The target was a bacterial protein containing a HicB-like antitoxin domain.

Target sequence: MTKSYTYRTIIEPDGKFFHGYVPALSGCHTFGKTIAETKRHLKDAIEVYIESLIQEKKIIPSDASFESFETVSFPYPHKVYA

Starting antibody Fv, numbered sequentially along each chain: VH: EVQLQQSGGELAKPGASVKMSCKSSGYTSTAYYMHWAKQAAGAGLEWIGYILVSAGLAAYNAAFKGKATLAADKSSSTAYMAAAALTSEDSAVYYCARETQHGLEYWGQGTTLTVSS VL: DVLMTQAPLTLPVSLGDQASISCRSSQAVVQGNGANLFEWYLQKPGQSPALLIYKISNRLSGVPDRFSGSGSGTDFTLKISRVEAEDLGVYYCFQQKGTRATFGGGTKLEIK

This is the structural model for those sequences.
Amino acid sequence: MTKSYTYRTIIEPDGKFFHGYVPALSGCHTFGKTIAETKRHLKDAIEVYIESLIQEKKIIPSDASFESFETVSFPYPHKVYA
Amino acid sequence: EVQLQQSGGELAKPGASVKMSCKSSGYTSTAYYMHWAKQAAGAGLEWIGYILVSAGLAAYNAAFKGKATLAADKSSSTAYMAAAALTSEDSAVYYCARETQHGLEYWGQGTTLTVSS
Amino acid sequence: DVLMTQAPLTLPVSLGDQASISCRSSQAVVQGNGANLFEWYLQKPGQSPALLIYKISNRLSGVPDRFSGSGSGTDFTLKISRVEAEDLGVYYCFQQKGTRATFGGGTKLEIK
Repeated sequence: MTKSYTYRTIIEPDGKFFHGYVPALSGCHTFGKTIAETKRHLKDAIEVYIESLIQEKKIIPSDASFESFETVSFPYPHKVYA
Repeated sequence: EVQLQQSGGELAKPGASVKMSCKSSGYTSTAYYMHWAKQAAGAGLEWIGYILVSAGLAAYNAAFKGKATLAADKSSSTAYMAAAALTSEDSAVYYCARETQHGLEYWGQGTTLTVSS
Repeated sequence: DVLMTQAPLTLPVSLGDQASISCRSSQAVVQGNGANLFEWYLQKPGQSPALLIYKISNRLSGVPDRFSGSGSGTDFTLKISRVEAEDLGVYYCFQQKGTRATFGGGTKLEIK
């Protein structure tokens, strides 16, 4: 029987690279030259991380977080004085 | 168990280049980082950079950009650090360390580089 | 880049004393963020460095429970409740942030 684990991943620019990490798996991170490459490296990093937890007989964290994106619009601002 | 064996000490003249190695033994994935650190005599640890062994992709401390070059041969489980345009300030012990989910859990024994002044 | 400042630089103790070592980072460690990690290392005389504490407060397997790590934000502390001879050496804090990492300057724990 195969168990599936789903995690949010975060990818952010870091100079000429993109840095990727997994909020639910502290210490699980990678980098790449593109977002697509970083996503591939993240999948590999997650797999290795979980394999290590299984070998150590430790609890595998779940990711119960919900994430959404909201778009709001404002008129182009006039000069604002502090 | 993972063990890291570093190449032997080096004696170099100013202006020369050096390449040192760090061989990982034990059955392990190549999807980990190999970190490198410098420790000059009487000084603390200075982080050089790391390499994702599976992809051959490296990131560096700005202070070592242009000085150090990291490479890896995943088929032999060996990471390399090269340094060019050597000066006496490059004389130090250089460590490799393999990152796990806990941090830099495995360390090599160090390679001593001596650059004549 | 992140700057890590340790204090004291040298900590003389008697065996059995409590020891406390501080590390201040120029950039906060964001708790619950897998991209910003904080660890403690010990380098015993004549040896390679060794990992002691990861994720601020977790002891690596085999590290005695007399070691404890704590802190948040920019301020972190390593405590040793009863110093033993095997604890002597230089302690380093270490932070990974993004694709970069930094060691602290070190704190030498020695017998007074």

Every structure and every effect on binding described here came from a computational prediction, not a measurement.

## Heavy 31 and light 58

The first mutant combined heavy Ala31→Lys in CDR-H1 with light Asn58→Asp in CDR-L2. The alanine only grazed target Asp44 and Val48, and the asparagine had no stable contact. The mutant was a better predicted binder and became the baseline.

Lys31 packed against both target residues and formed salt bridges with target Asp44 and Glu47, although heavy Tyr33 lost some contacts. Light Asp58 made no lasting contact. A positive charge facing an acidic helix was the likely benefit, but neither substitution was tested alone.

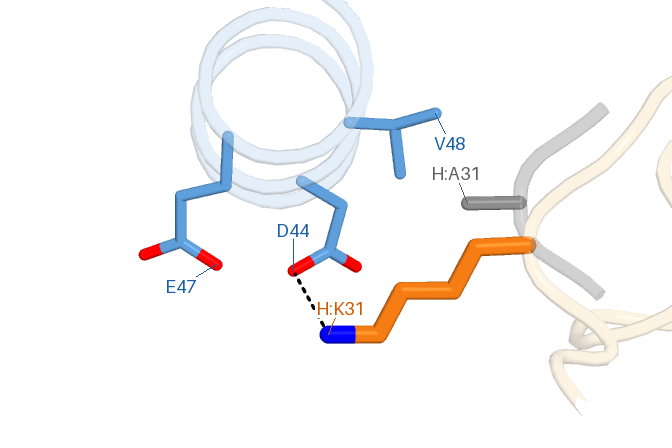
Heavy Ala31→Lys beside target Asp44, Glu47 and Val48, with the old side chain gray, the new one orange and target residues blue. Throughout, dashed lines are the polar contacts of just the one model drawn; only those that persist from model to model count as bonds in the text.

## Light 55

Light Lys55→His changed a CDR-L2 residue resting on target Ser26. Predicted binding was essentially unchanged, so lysine stayed. Histidine kept the packing and hydrogen-bonded to the Ser26 backbone, suggesting that this loop accepted either polar side chain.

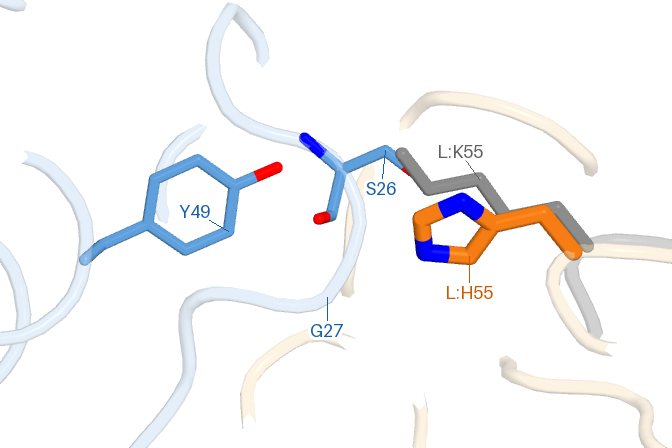
Light Lys55→His near target Ser26, Gly27 and Tyr49.

## Light 98

In CDR-L3, light Gly98→Thr replaced a residue whose backbone hydrogen-bonded to target His19. This was predicted to impair binding and was dropped. Threonine kept that bond, packed on His19 and added a bond to target Asp14, while heavy Glu99 stopped packing on target His29. The added contacts did not explain the setback, but the loop may have needed glycine's flexibility.

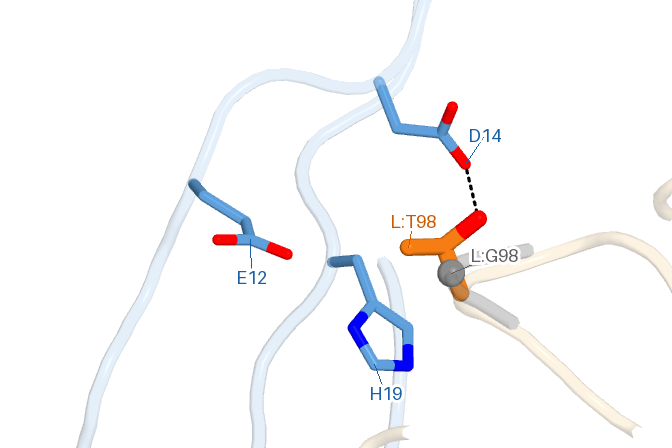
Light Gly98→Thr near target Glu12, Asp14 and His19.

## Heavy 52

Heavy Leu52→Ile reshaped a CDR-H2 side chain lying against target His41. Expected affinity held level, and leucine remained. Isoleucine leaned on target Phe31 instead, apparently trading one contact for another of similar value.

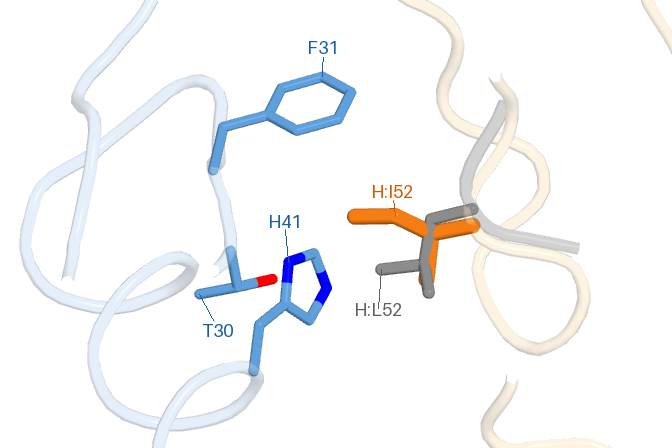
Heavy Leu52→Ile near target Thr30, Phe31 and His41.

## Heavy 101

Next came heavy Gln101→Ile in CDR-H3, where glutamine packed on target Tyr49 and hydrogen-bonded to target Ser52 and Glu56. The substitution was expected to enhance affinity and joined the baseline.

Isoleucine packed on Tyr49 and Ser52, while neighboring heavy His102 picked up a bond to Glu56 and heavy Tyr33 regained its packing on target Phe31. Exposed hydrogen bonds compete with water, so covering this helical surface with a nonpolar group was probably worth more.

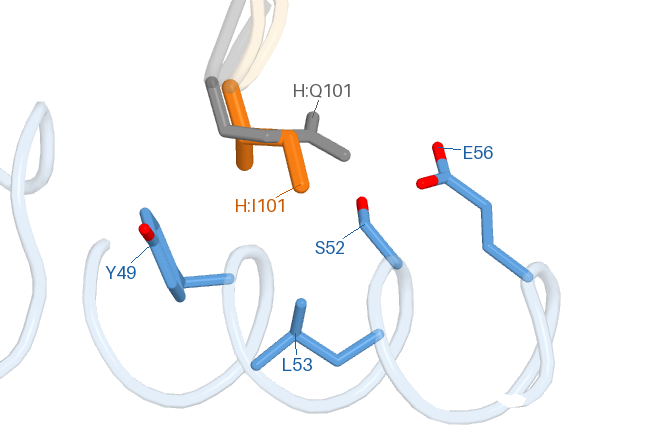
Heavy Gln101→Ile near target Tyr49, Ser52, Leu53 and Glu56.

## Light 37

Light Leu37→Phe enlarged a CDR-L1 residue that sat against target Gly27. The result was a poorer predicted binder, and the baseline stood. The ring reached target His29 as well as Gly27. Heavy Tyr33 already lay against His29, so crowding was one possible cause.

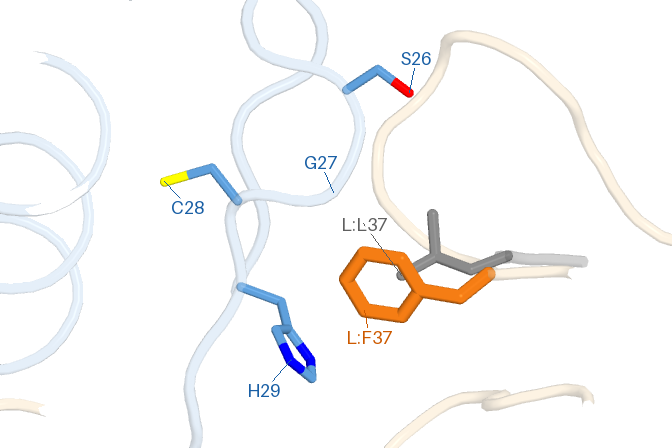
Light Leu37→Phe beside target Ser26, Gly27, Cys28 and His29.

## Light 35

Also in CDR-L1, light Ala35→Met extended a side chain touching target Tyr21. It made no clear difference to predicted binding and was set aside. Methionine found only the same partner, so its extra length seemed to add little.

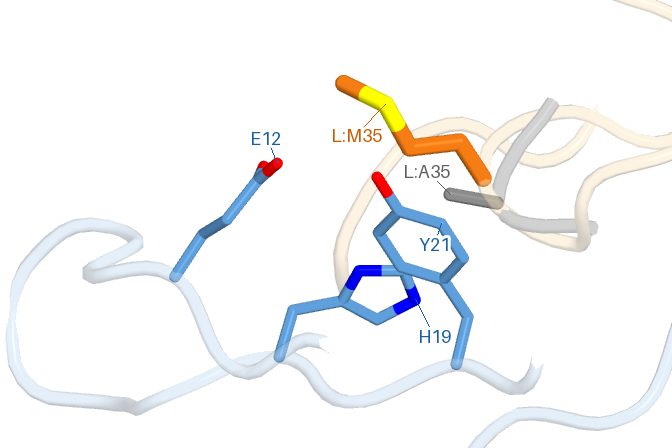
Light Ala35→Met near target Glu12, His19 and Tyr21.

## Heavy 58

Heavy Ala58→Tyr altered a CDR-H2 position that scarcely reached target Phe17 and Phe31. Affinity was expected to fall, and alanine was retained. Tyrosine engaged those rings no more closely, though heavy Ala59 now packed on Phe17. The contacts offered no clear explanation.

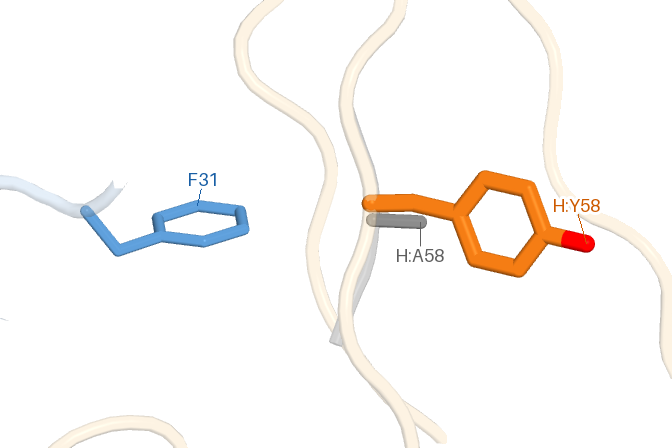
Heavy Ala58→Tyr near target Phe31.

## Heavy 57, 58 and 101

This mutant carried heavy Leu57→Phe, Ala58→Met and Ile101→Tyr. Leu57, in CDR-H2, lay across target Phe17, Phe31, Gly32 and Lys33, with Ala58 at the fringe, while Ile101 covered target Tyr49 and Ser52. It was a far poorer predicted binder and was discarded.

No reliable bound arrangement emerged, so contacts could not be read. Three larger side chains may have overfilled the interface, but none could be singled out.

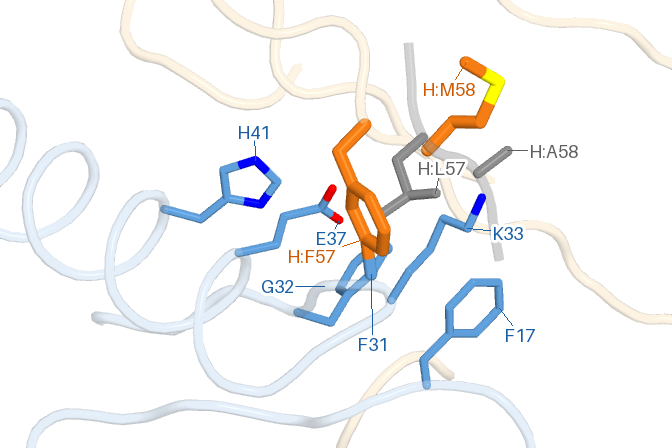
Heavy Leu57→Phe and Ala58→Met near target Phe17, Phe31, Gly32 and Lys33.

## Heavy 33, light 35 and light 37

Heavy Tyr33→Leu in CDR-H1 was combined with light Ala35→Met and Leu37→Phe. The tyrosine packed along target His29, Thr30 and Phe31, hydrogen-bonding to Thr30 and the His29 backbone. Light Ala35 and Leu37 touched target Tyr21 and Gly27, respectively. Together the substitutions were predicted to improve binding, and all three entered the baseline.

Heavy Leu33 packed on His29 and Phe31 without hydrogen bonds, light Met35 met Tyr21, and light Phe37 covered Gly27 and His29. Individually, Met35 had been neutral and Phe37 unfavorable. Perhaps the smaller leucine made room for phenylalanine around His29, although leucine was never tested alone.

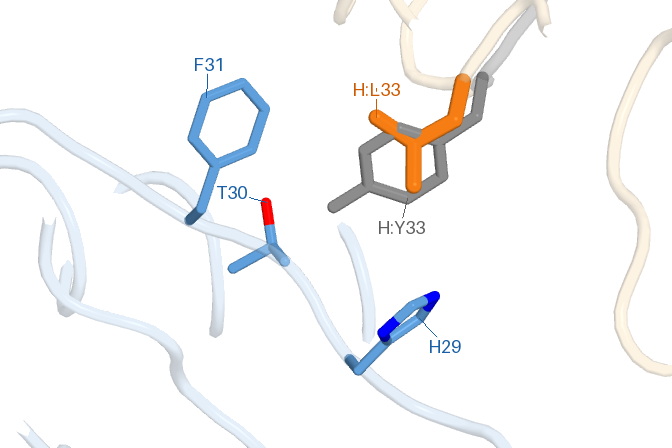
Heavy Tyr33→Leu beside target His29, Thr30 and Phe31.

## Heavy 57

Heavy Leu57→Phe was then tried by itself, replacing the leucine that spanned target Phe17, Phe31, Gly32 and Lys33. It was expected to reduce affinity sharply and was rejected. The ring kept Phe31 and Lys33 but left Phe17 and Gly32 for target Glu37 and His41. It probably could not fit where leucine had, which may also have hurt the earlier mutant containing it.

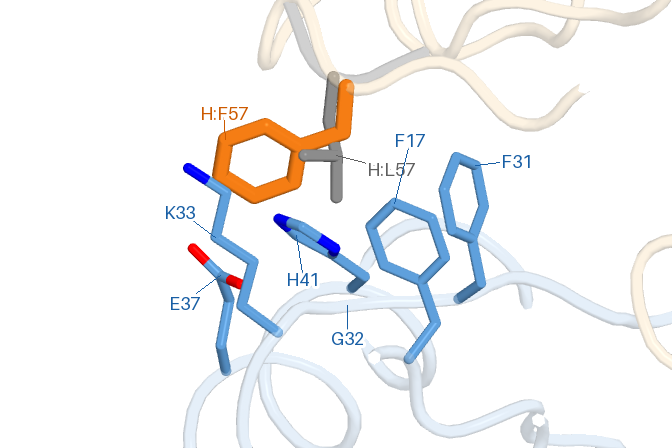
Heavy Leu57→Phe among target Phe17, Phe31, Gly32, Lys33, Glu37 and His41.

## Heavy 31, 50 and 52

Heavy Lys31→Tyr, Tyr50→Val and Leu52→Ser came together. Lys31 formed salt bridges with target Asp44 and Glu47, while in CDR-H2 Tyr50 packed on target Phe31 and Leu52 on target His41. The combination was predicted to impair binding severely, leaving the baseline in place.

Heavy Tyr31 hydrogen-bonded to target Thr30 and packed on target Asp44 and Ala45, but the salt bridges were gone. Heavy Val50 and Ser52 both touched Phe31, which heavy Leu33 no longer did. Lost charge pairing and thinner packing could both have contributed.

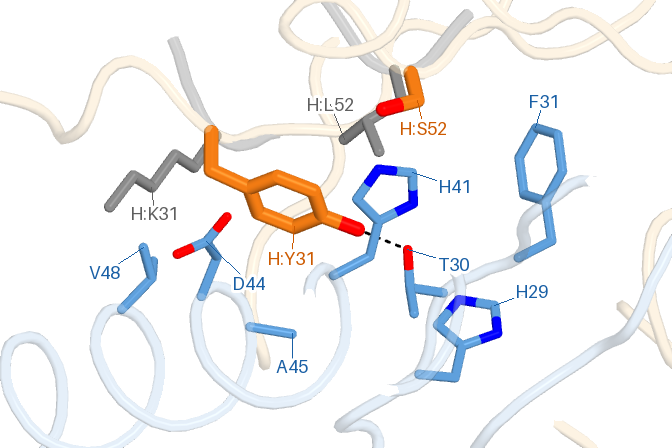
Heavy Lys31→Tyr and Leu52→Ser near target Thr30, Phe31, His41, Asp44 and Ala45.

## Heavy 57, light 33 and light 55

Heavy Leu57→Ser accompanied light Asn33→Met and Lys55→Leu. Leu57 covered the patch around target Phe31, Asn33 in CDR-L1 brushed target Tyr21 and Pro23, and Lys55 now hydrogen-bonded to target Tyr49 and the Ser26 backbone. This poorer predicted binder was not kept.

Serine retained only Phe31, methionine barely reached Pro23, and leucine packed on Ser26 without either bond. The cost plausibly came from lost packing, lost hydrogen bonds or both.

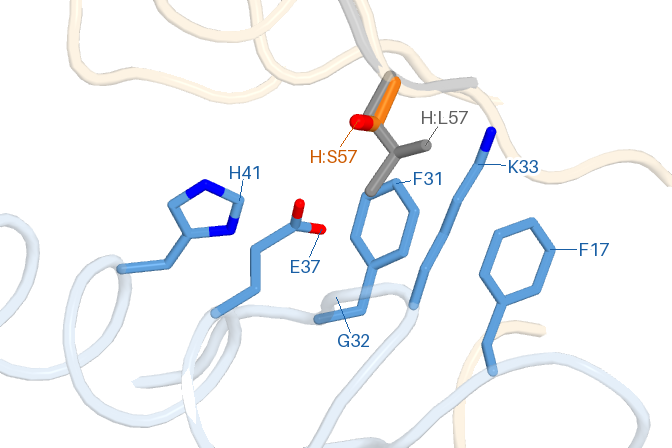
Heavy Leu57→Ser near target Phe17, Phe31, Gly32 and Lys33.

## Light 35 and 99

Light Met35→Trp was paired with light Thr99→Tyr. Met35 rested on target Tyr21, while Thr99 in CDR-L3 hydrogen-bonded to target Asp14 through both backbone and side chain and packed on target Asp14, His19 and Phe31. The pair was expected to reduce affinity and was dropped.

Tryptophan stayed on Tyr21. Tyrosine bonded to the Asp14 backbone and reached target Phe17 but left His19 and Phe31. Light Arg100 gained a salt bridge to Asp14, whereas light Lys55 lost its hydrogen bonds. Either bulky ring may have shifted the fit.

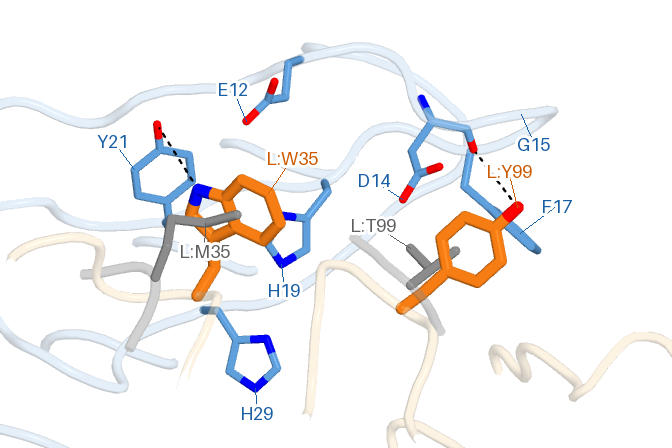
Light Thr99→Tyr and Met35→Trp near target Asp14, Phe17, His19 and Tyr21.

## Light 33

Light Asn33→Asp put a charge on a residue in faint contact with target Tyr21 and Pro23. The mutant was a comparable predicted binder, so asparagine stayed. Aspartate packed on Pro23 but formed no salt bridge, consistent with a tolerant edge position.

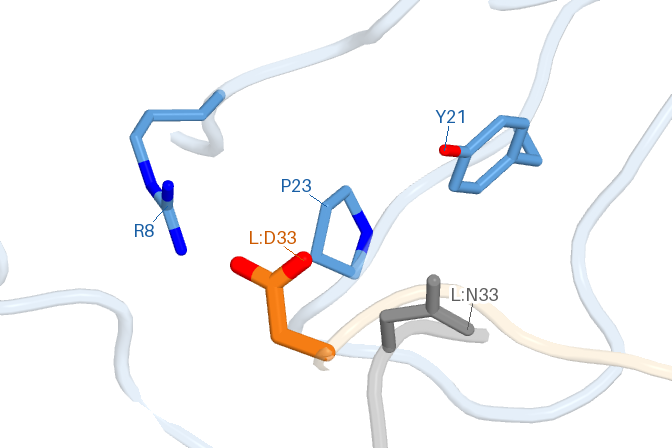
Light Asn33→Asp near target Arg8, Tyr21 and Pro23.

## Heavy 33 and light 96

Heavy Leu33→Gln came with light Gln96→Ala in CDR-L3. The leucine packed on target His29 and Phe31, and the glutamine just skimmed His29. Expected affinity fell steeply, and neither was adopted.

Heavy Gln33 bonded to the His29 backbone but lost the packing, while light Ala96 had no steady partner. Losing nonpolar contact with the two rings was a likely cause, though light Gln96 might also have supported its loop.

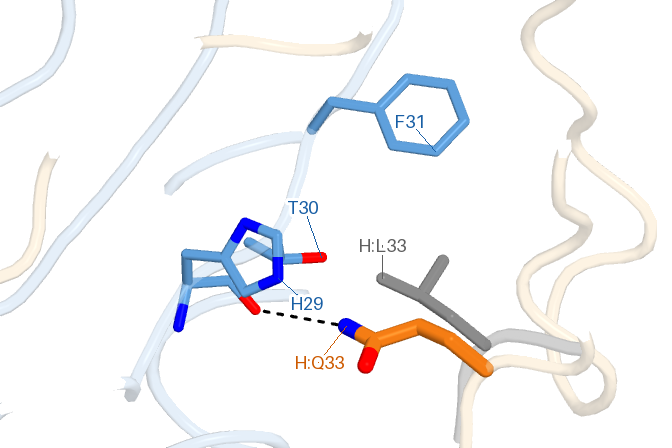
Heavy Leu33→Gln beside target His29, Thr30 and Phe31.

## Light 99

Light Thr99→Arg replaced the threonine that bonded to target Asp14 and packed on target His19 and Phe31. It was predicted to impair binding, so threonine remained.

Arginine kept those partners, added target Phe17 and formed a salt bridge with Asp14. Elsewhere, however, heavy Leu33 lost Phe31, heavy Ala59 lost Phe17, and light Lys55 lost its bond to target Ser26. Like tyrosine, arginine may have been too large to leave the surrounding interface undisturbed.

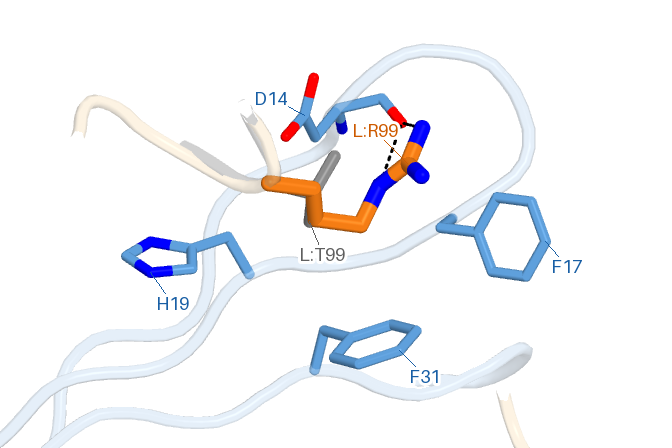
Light Thr99→Arg among target Asp14, Phe17, His19 and Phe31.

## Heavy 52, 58 and 59

Heavy Leu52→Tyr, Ala58→Ile and Ala59→Phe all enlarged CDR-H2 residues. Leu52 touched target His41, and Ala59 packed on target Phe17 and Phe31, which Ala58 only grazed. The mutant was a much poorer predicted binder and was abandoned. Its placement on the target was too uncertain to interpret, though excess bulk was again a reasonable suspicion.

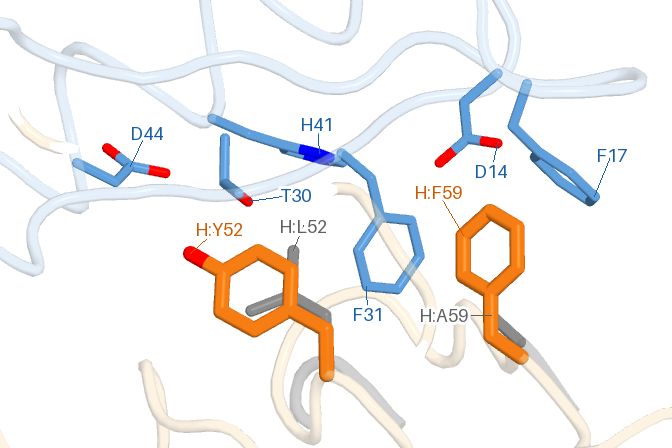
Heavy Leu52→Tyr and Ala59→Phe near target Phe17, Phe31 and His41.

## The resulting design

The best design carried heavy Ala31→Lys, Tyr33→Leu and Gln101→Ile with light Ala35→Met, Leu37→Phe and Asn58→Asp. It was a far better predicted binder than the starting antibody, with a confidently modelled interface.

Final sequence: VH: EVQLQQSGGELAKPGASVKMSCKSSGYTSTKYLMHWAKQAAGAGLEWIGYILVSAGLAAYNAAFKGKATLAADKSSSTAYMAAAALTSEDSAVYYCARETIHGLEYWGQGTTLTVSS VL: DVLMTQAPLTLPVSLGDQASISCRSSQAVVQGNGMNFFEWYLQKPGQSPALLIYKISDRLSGVPDRFSGSGSGTDFTLKISRVEAEDLGVYYCFQQKGTRATFGGGTKLEIK

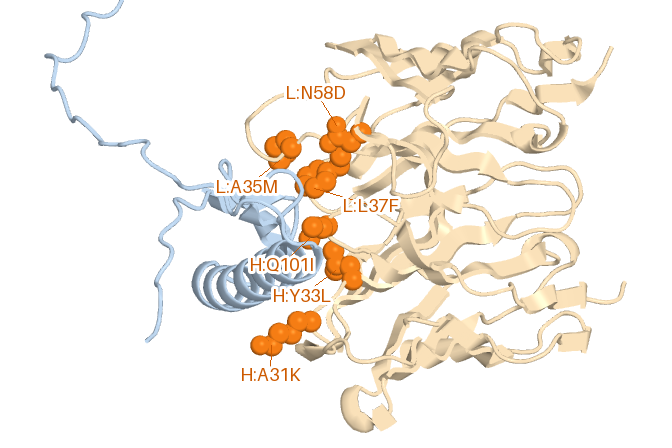
The final complex, with the target pale blue, the binder pale orange and side chains that differ from the start shown as orange spheres.

## What the predictions favored

On the target strands bearing Phe17, His29 and Phe31, the predictions favored closely fitted nonpolar residues: leucine at heavy 33 and 57, supported by heavy Tyr50 and a small heavy Ala59. Light Phe37 helped cover His29 but was favored only alongside heavy Leu33 and light Met35.

On the target's helical surface, the preferred designs had a positive lysine at heavy 31 for Asp44 and Glu47, and a nonpolar isoleucine at heavy 101 for Tyr49 and Ser52. Polar anchors completed the interface: heavy Glu99 to target His29, heavy His102 to target Glu56, light Lys55 to target Ser26 and Tyr49, and compact light Gly98 and Thr99 to target His19 and Asp14.

The predictions argued against extra bulk at heavy 57 and 58 or light 98 and 99, and against combinations that put polar residues in place of the heavy-chain leucines. New contacts, even salt bridges, offered no assurance of better predicted binding when the surrounding fit suffered.